# Editing a minibinder against a Trichocoleus NTF2 family protein

The target was a nuclear transport factor 2 (NTF2) family protein from Trichocoleus, or possibly one domain of it.

Target sequence: MNTHLTVARQYLSALERGVGRDELATFFTDDVVQEEFPNRLVPNGATRDLNALLEGNERGKQIMARQYYNITNIVEASDLVVLEVQWSGTLAHAVGPLAAGDTMHARFAVFLEFRDGKISAQRNYDCFEPW

Starting minibinder: MKFREKFGFKGVESDEELEKELREFRESVFKSEFGENYKDKKITLDEFAILVLAHSFPGGNLLSLLKAVNAAKKEKGSEVEPSVDEIVDFLMNL

Structure prediction before any mutation:
Amino acid sequence: MNTHLTVARQYLSALERGVGRDELATFFTDDVVQEEFPNRLVPNGATRDLNALLEGNERGKQIMARQYYNITNIVEASDLVVLEVQWSGTLAHAVGPLAAGDTMHARFAVFLEFRDGKISAQRNYDCFEPW
Amino acid sequence: MKFREKFGFKGVESDEELEKELREFRESVFKSEFGENYKDKKITLDEFAILVLAHSFPGGNLLSLLKAVNAAKKEKGSEVEPSVDEIVDFLMNL
Repeated sequence: MNTHLTVARQYLSALERGVGRDELATFFTDDVVQEEFPNRLVPNGATRDLNALLEGNERGKQIMARQYYNITNIVEASDLVVLEVQWSGTLAHAVGPLAAGDTMHARFAVFLEFRDGKISAQRNYDCFEPW
Repeated sequence: MKFREKFGFKGVESDEELEKELREFRESVFKSEFGENYKDKKITLDEFAILVLAHSFPGGNLLSLLKAVNAAKKEKGSEVEPSVDEIVDFLMNL
């Protein structure tokens, strides 16, 4: 059986590999709630159900040539994993002031709540470096 | 050439149809981001590009819309601040 930390690592790896929506969906409960708090890429934040978070991943894959999630710290509790992440993402296409080939950098705090071995809630605090 | 063809918009049969979709989208984006006073807000085309990415434009046309926004920025300048009522005209009139 996979531990919650193992699932969390597999989830971030799946994001890096640009997996499709069917594989990505396997990480989540059907009723998952994903919250992204306000940040430079999502100025007012967003709250997403399963379909919306899968569509967001497809948008991200369309815009990004590559991305990396380097886990720098882990806190575990019974039904919660919190990851500190050093993230980078390189654009395939120009967006606003950033050109194709530019790399964004950020620090994330990612809170993952689990039910029945799957992510039932996700909260992201995404601290982007200015560009 | 037609605006939709210039930027590769798909699934739209005329510039008139595309303009309607763009006006609905920008309205939805501004209302969501700025609340009931959204008509008073002015933003740069760089800021609008970020909101386009954040809100997802339908029909598989996200990249076409981002290209159009970037072209408008190059033509109008990085410092222009269109309102909700001006943005689509900036895009469609290049």

All structures and changes in binding described here were computed, not measured.

## Trial 1: A49G, V52L, S56P, V84A

Predicted binding improved with A49G, V52L, S56P and V84A, and all four were carried forward. In the binder's third helix, Gly49 largely gave up alanine's packing on target Val95, and Leu52 just reached target Arg59. In the following loop, Pro56 lost serine's hydrogen bond to Arg59 but still lay against it. Position 84 stayed off the interface.

Meanwhile, binder Ile50 gained packing on target Pro97 and Trp131, and binder Leu53 on target Leu41. The helix may have settled better onto this hydrophobic surface, though no single edit could be credited.

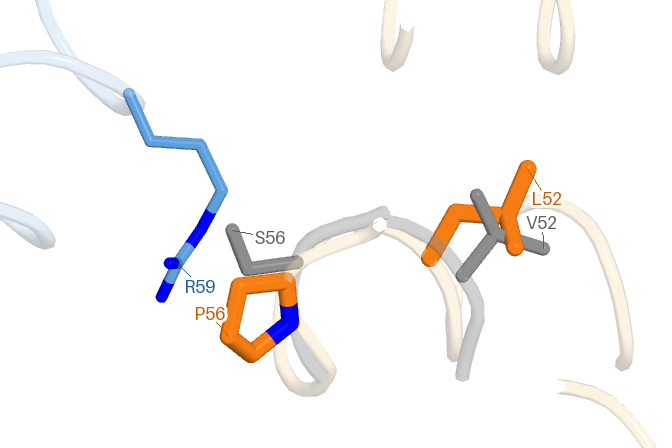
S56P and V52L with target Arg59, showing old side chains in gray, new ones in orange and target residues in blue. These views use one predicted model apiece and draw its polar contacts as dashes; a bond that most other predictions lack is treated as absent in the text.

## Trial 2: G49I, L53E, A54E, P56E

With G49I, L53E, A54E and P56E, predicted binding deteriorated sharply against the best design so far. No reliable pose emerged, so only the old contacts offered clues. Binder Leu53 had rested on target Leu41, Ile63 and Val95, and binder Ala54 on target Val42. Glutamates there would bring charge onto a greasy surface, a plausible cost, while isoleucine at 49 may have lacked room.

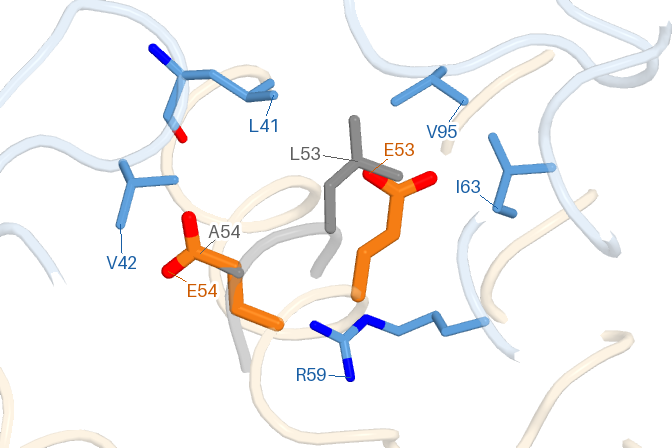
L53E and A54E laid onto the earlier design's pose, with target Leu41, Val42, Arg59, Ile63 and Val95.

## Trial 3: F3L, L62D

Relative to the best design so far, the variant with F3L and L62D was predicted to bind better, and both edits were kept. Leu62, in the binder's fourth helix, had touched target Arg59 and Ile63. Aspartate let go of Ile63 but stayed against Arg59 and formed a salt bridge with it. That charge pairing was the likelier source of the gain, since binder position 3 made no lasting target contact, but the edits were not tested separately.

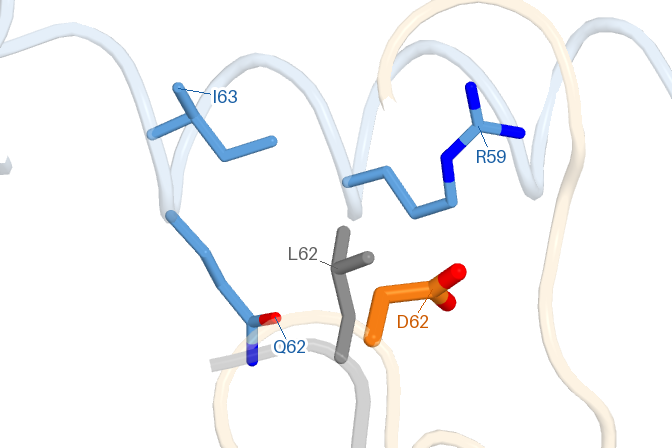
L62D with target Arg59, Gln62 and Ile63.

## Trial 4: D40N, F90V

Carrying D40N and F90V, the binder was expected to bind less readily, and the pair was dropped. Neither loop position 40 nor position 90, in the binder's fifth helix, engaged the target before or after, so the contacts did not explain the loss. Shrinking a phenylalanine might have loosened the binder's own fold.

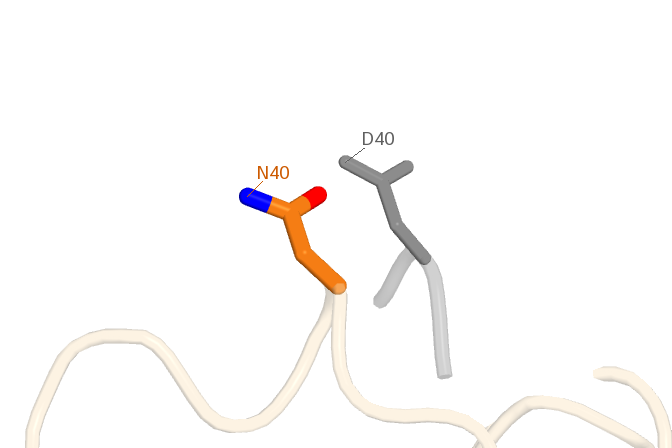
D40N, with no target residue close enough to draw.

## Trial 5: F48L, K74E

For F48L and K74E, the predictions pointed neither up nor down, and the best design so far stayed. These positions lay in the binder's third and fourth helices, but neither held a contact with the target in either form. A smaller hydrophobe and a reversed charge were apparently tolerated together.

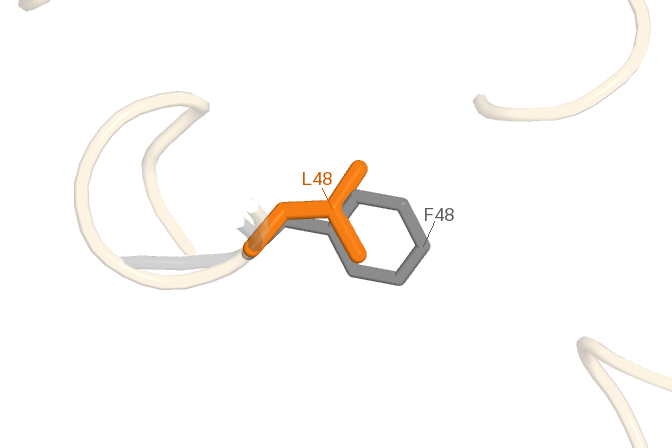
F48L, with no target residue within drawing range.

## Trial 6: L52F, N70K

The variant with L52F and N70K was modelled as a much weaker binder than the best design so far. It had no dependable pose. Asn70, in the binder's fourth helix, had lain against target Ala94 and hydrogen-bonded to its backbone, a short-range fit that a long lysine might not reproduce. Binder Leu52 had only grazed target Arg59, and a rigid ring there could also have upset the local packing.

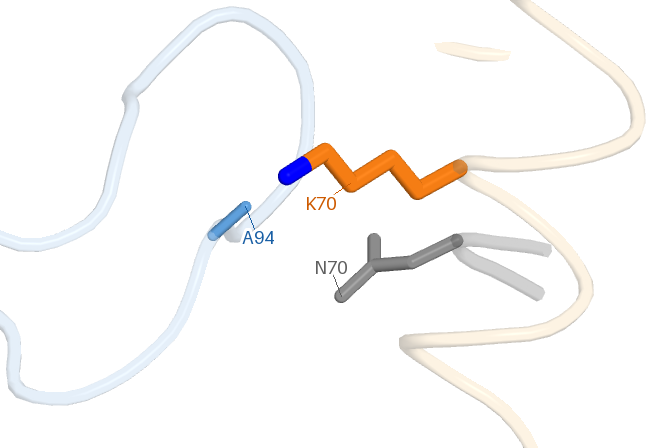
N70K with target Ala94.

## Trial 7: I50T, P56W

Predicted binding worsened with I50T and P56W. Binder Ile50 had packed on target Pro97 and Trp131, whereas the smaller, more polar threonine only brushed these and nearby residues. Binder Trp56 reached beyond proline's partner, Arg59, to target Glu55 and Gly56, but binder Leu53 lost its backbone hydrogen bond to Arg59. The wider contact apparently did not make up for what was lost.

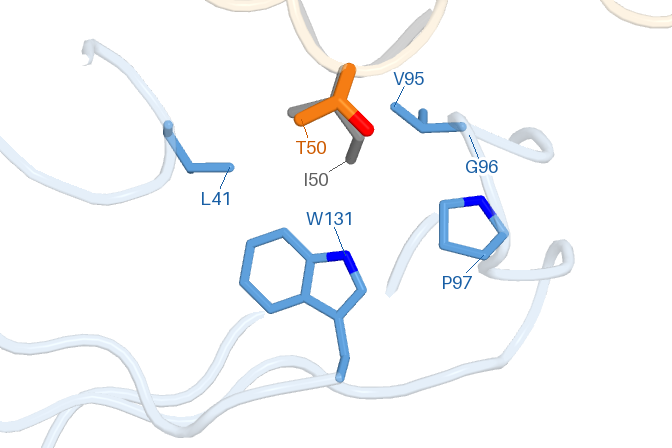
I50T with target Leu41, Val95, Gly96, Pro97 and Trp131.

## Trial 8: S32E, D62L, S64D, E75L

With S32E, D62L, S64D and E75L, computed binding fell far below that of the best design so far. Binder Leu62 still touched target Arg59 but could not form the salt bridge. In the second helix, binder Ser32 had made a backbone hydrogen bond to target Asn44, which glutamate scarcely reached. Binder positions 64 and 75 remained off the interface. Losing polar anchors at separate sites was a plausible cause.

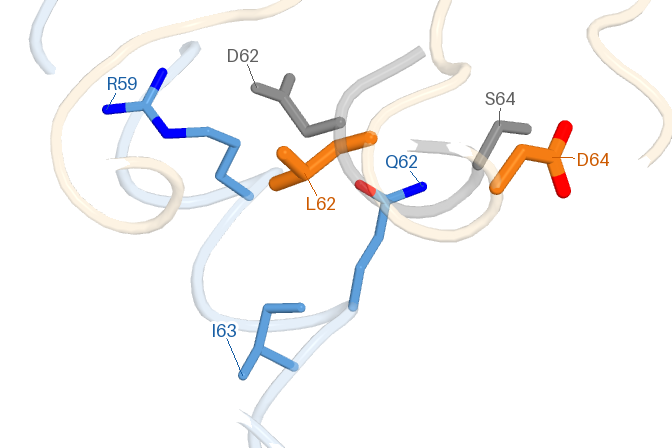
D62L and S64D with target Arg59, Gln62 and Ile63.

## Trial 9: L3F, G49A, L52I, F90V

Relative to the best design so far, the combination of L3F, G49A, L52I and F90V was predicted to bind far worse. Binder Ala49 regained its packing on target Val95, but neighbouring Ile50 came off target Pro97, and Ile52 lost leucine's light touch on target Arg59. This mirrored part of trial 1, suggesting that even a methyl at 49 might shift the helix. Binder positions 3 and 90 made no target contact, although F90V had also been part of the decline in trial 4.

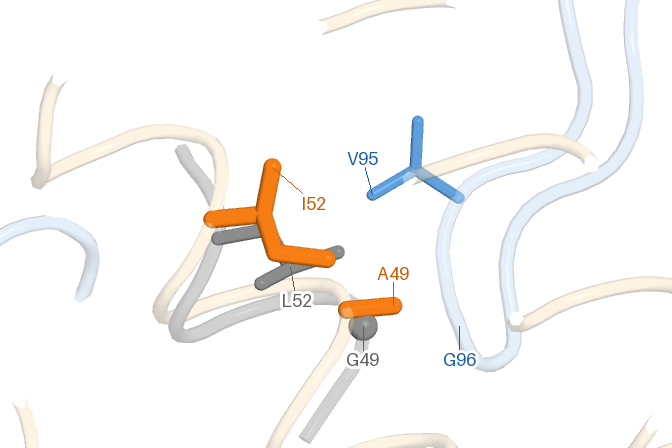
G49A and L52I with target Val95 and Gly96.

## Trial 10: R26V, E33V

With R26V and E33V, the binder was expected to bind more readily, and both edits were carried forward. Both lay in its second helix. Position 26 stayed clear of the target, while Val33 packed on target Pro43, as glutamate had. A nonpolar side chain may have suited the proline ring better. Binder Leu53 also gained packing on target Met104, so the benefit could have been indirect.

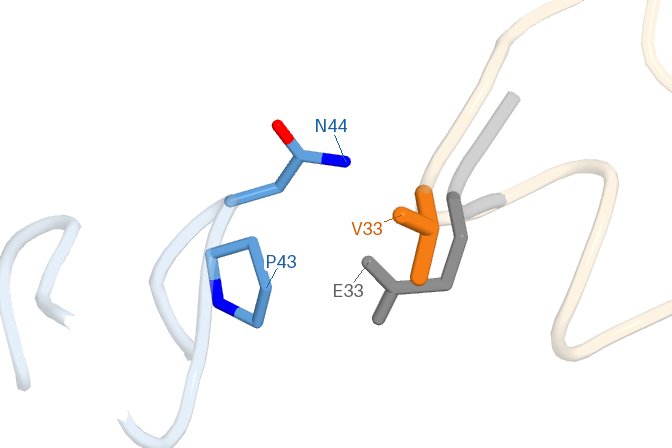
E33V with target Pro43 and Asn44.

## Trial 11: S32Q, D46K

For S32Q and D46K, predicted binding moved steeply downward. Yet binder Gln32 kept the backbone hydrogen bond to target Asn44, and Lys46, in the binder's third helix, packed on target Gly96 and Pro97 just as aspartate had. The contacts did not account for the result. Reversing the charge at 46 might have disturbed the binder itself, but 32 could not be cleared, having also changed in trial 8.

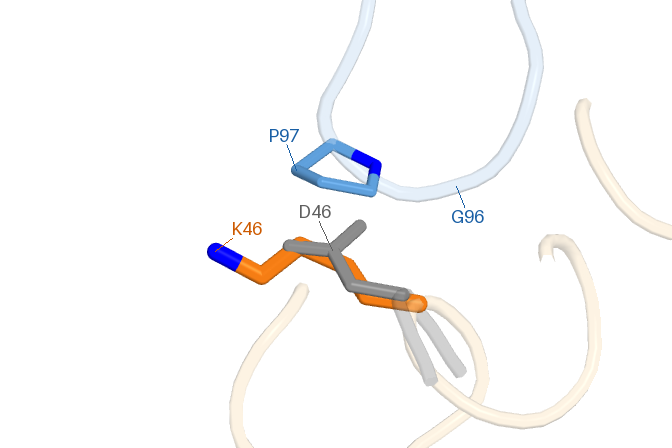
D46K with target Gly96 and Pro97.

## Trial 12: A54S, L63I

The variant with A54S and L63I was modelled as a stronger binder and became the best design so far. Ser54, at the end of the binder's third helix, kept alanine's packing on target Val42 and added a hydrogen bond to the backbone of target Leu41. Serine can offer such a bond with little extra bulk. Binder Ile63 retained leucine's contact with target His93 and also reached target Gln62. Either edit, or both, could have helped.

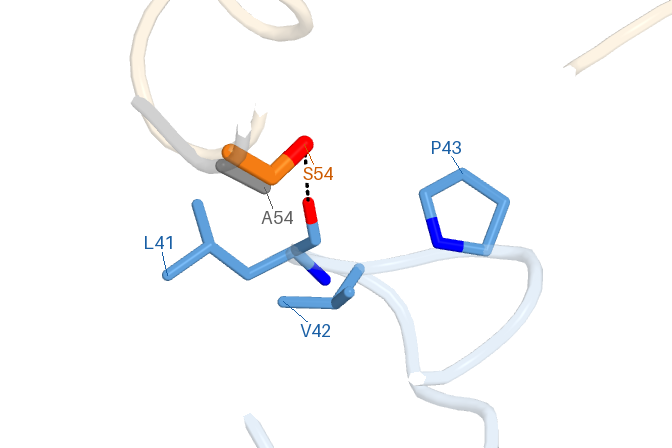
A54S with target Leu41, Val42 and Pro43.

## Trial 13: P56E, K73F

Predicted binding worsened greatly with P56E and K73F. Binder Glu56 lay against target Arg59 without forming a salt bridge, and it came close to the like charge of target Glu55. In the binder's fourth helix, Lys73 had hydrogen-bonded to the backbone of target Gly96, whereas phenylalanine, with no side-chain donor, hardly met it. Repulsion and the lost bond probably both contributed.

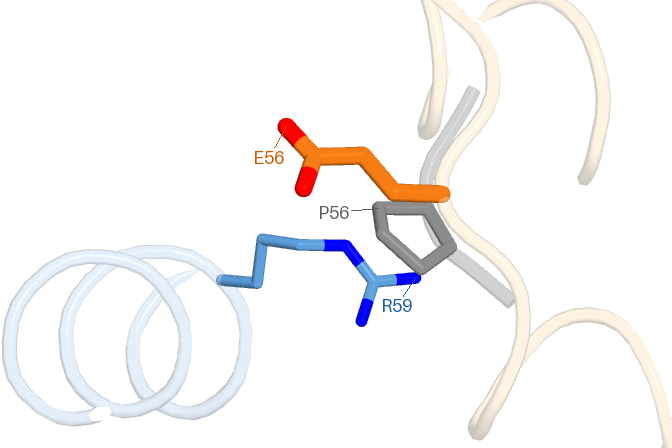
P56E with target Arg59.

## Trial 14: D62H, I63L

With D62H and I63L, computed binding declined from that of the best design so far. Binder His62 packed on target Arg59 and Ile63 but gave up the salt bridge, while binder Leu63 kept target His93 and lost target Gln62. As with leucine at 62, packing seemed a poor substitute for a negative charge, though the edit at 63 may have shared the cost.

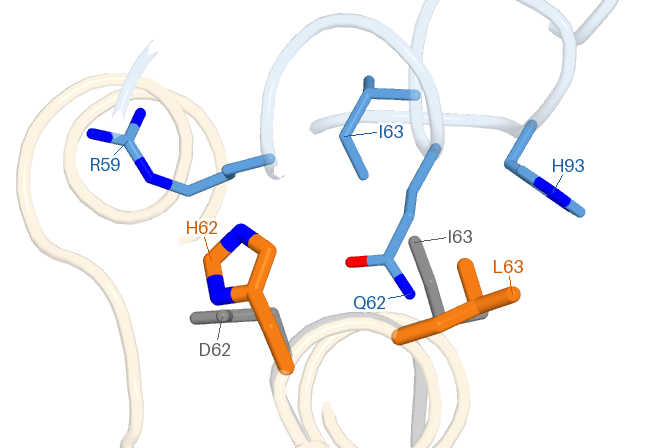
D62H and I63L with target Arg59, Gln62, Ile63 and His93.

## Trial 15: S54L, H55D

Relative to the best design so far, the variant with S54L and H55D was predicted to bind much worse. Binder Leu54 still touched target Val42 but had no hydroxyl for the backbone of target Leu41. Since alanine had been workable there, leucine's bulk may also have mattered. In the adjoining binder loop, Asp55 only skimmed target Arg59, as histidine had, and gained no salt bridge.

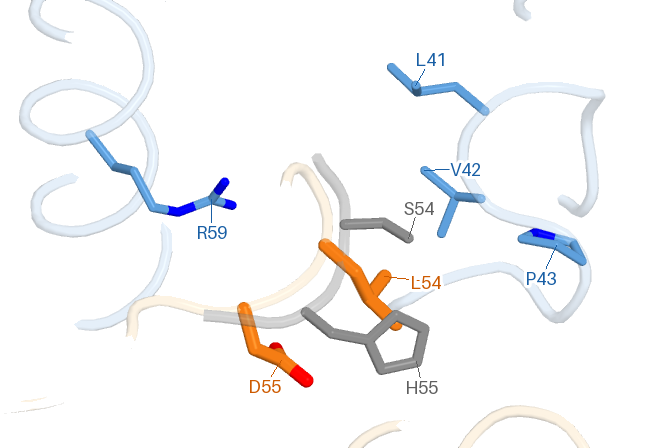
S54L and H55D with target Leu41, Val42, Pro43 and Arg59.

## Trial 16: L53R, D62L

Bearing L53R and D62L, the binder was expected to bind far less readily. Binder Leu53 had packed on target Leu41, Ile63, Val95 and Met104, with a backbone hydrogen bond to Arg59. Arginine kept only Leu41, probably because its charge suited this hydrophobic patch poorly. Binder Leu62 touched target Arg59 and Ile63 but again lacked the salt bridge.

The disturbance spread further. Binder Ile50 traded target Trp131 for Leu41, Pro43 and Gly96, and the hydrogen bonds from binder Ser32 and Ser54 disappeared.

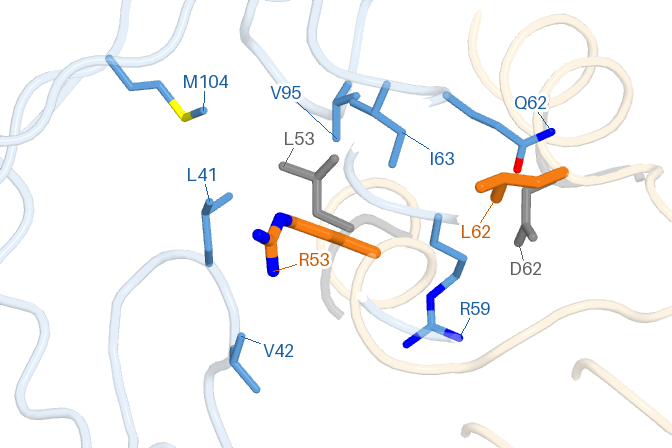
L53R and D62L with target Leu41, Val42, Arg59, Gln62, Ile63, Val95 and Met104.

## The final design

The best design overall came from trial 12 and carried F3L, R26V, E33V, A49G, V52L, A54S, S56P, L62D, L63I and V84A. It was predicted to bind far better than the starting design, with a confidently modelled interface.

Final sequence: MKLREKFGFKGVESDEELEKELREFVESVFKSVFGENYKDKKITLDEFGILLLSHPFPGGNDISLLKAVNAAKKEKGSEVEPSADEIVDFLMNL

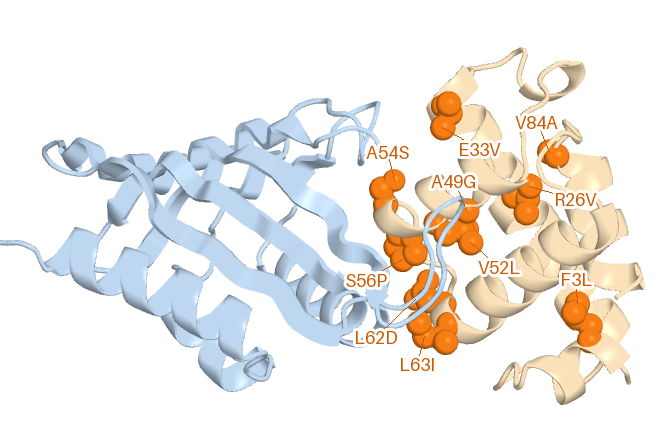
The final complex, with the target in pale blue, the binder in pale orange and side chains that differ from the start as orange spheres.

## What this target wants from a binder

The predictions favored a hydrophobic centre supplied by the binder's third helix: Leu53 on target Leu41, Ile63, Val95 and Met104, Ile50 on target Pro97 and Trp131, and Leu51 on target Pro43. Small residues did best alongside, with glycine at 49 and serine at 54, the latter bonding to the backbone of target Leu41.

Target Arg59 was the main polar partner. The favored arrangement gave it a salt bridge from binder Asp62, packing from Pro56, and backbone hydrogen bonds from Leu52 and Leu53. Along the binder's fourth helix, hydrophobic Ile63 and Leu66 covered target His93, while polar Asn70 and Lys73 bonded to the backbone of target Ala94 and Gly96. Binder Ser32 held target Asn44 through a backbone hydrogen bond, and binder Asp46 lay against target Gly96 and Pro97.

The predictions disfavored charge at binder position 53, a small polar residue at 50, bulk at 49 or 54, glutamate at 56 near target Glu55, and replacing Asp62, Asn70 or Lys73. Changes at 32, 46 and 90 also accompanied predicted losses, for less clear reasons. Because every trial combined edits, these preferences for individual positions remained inferences.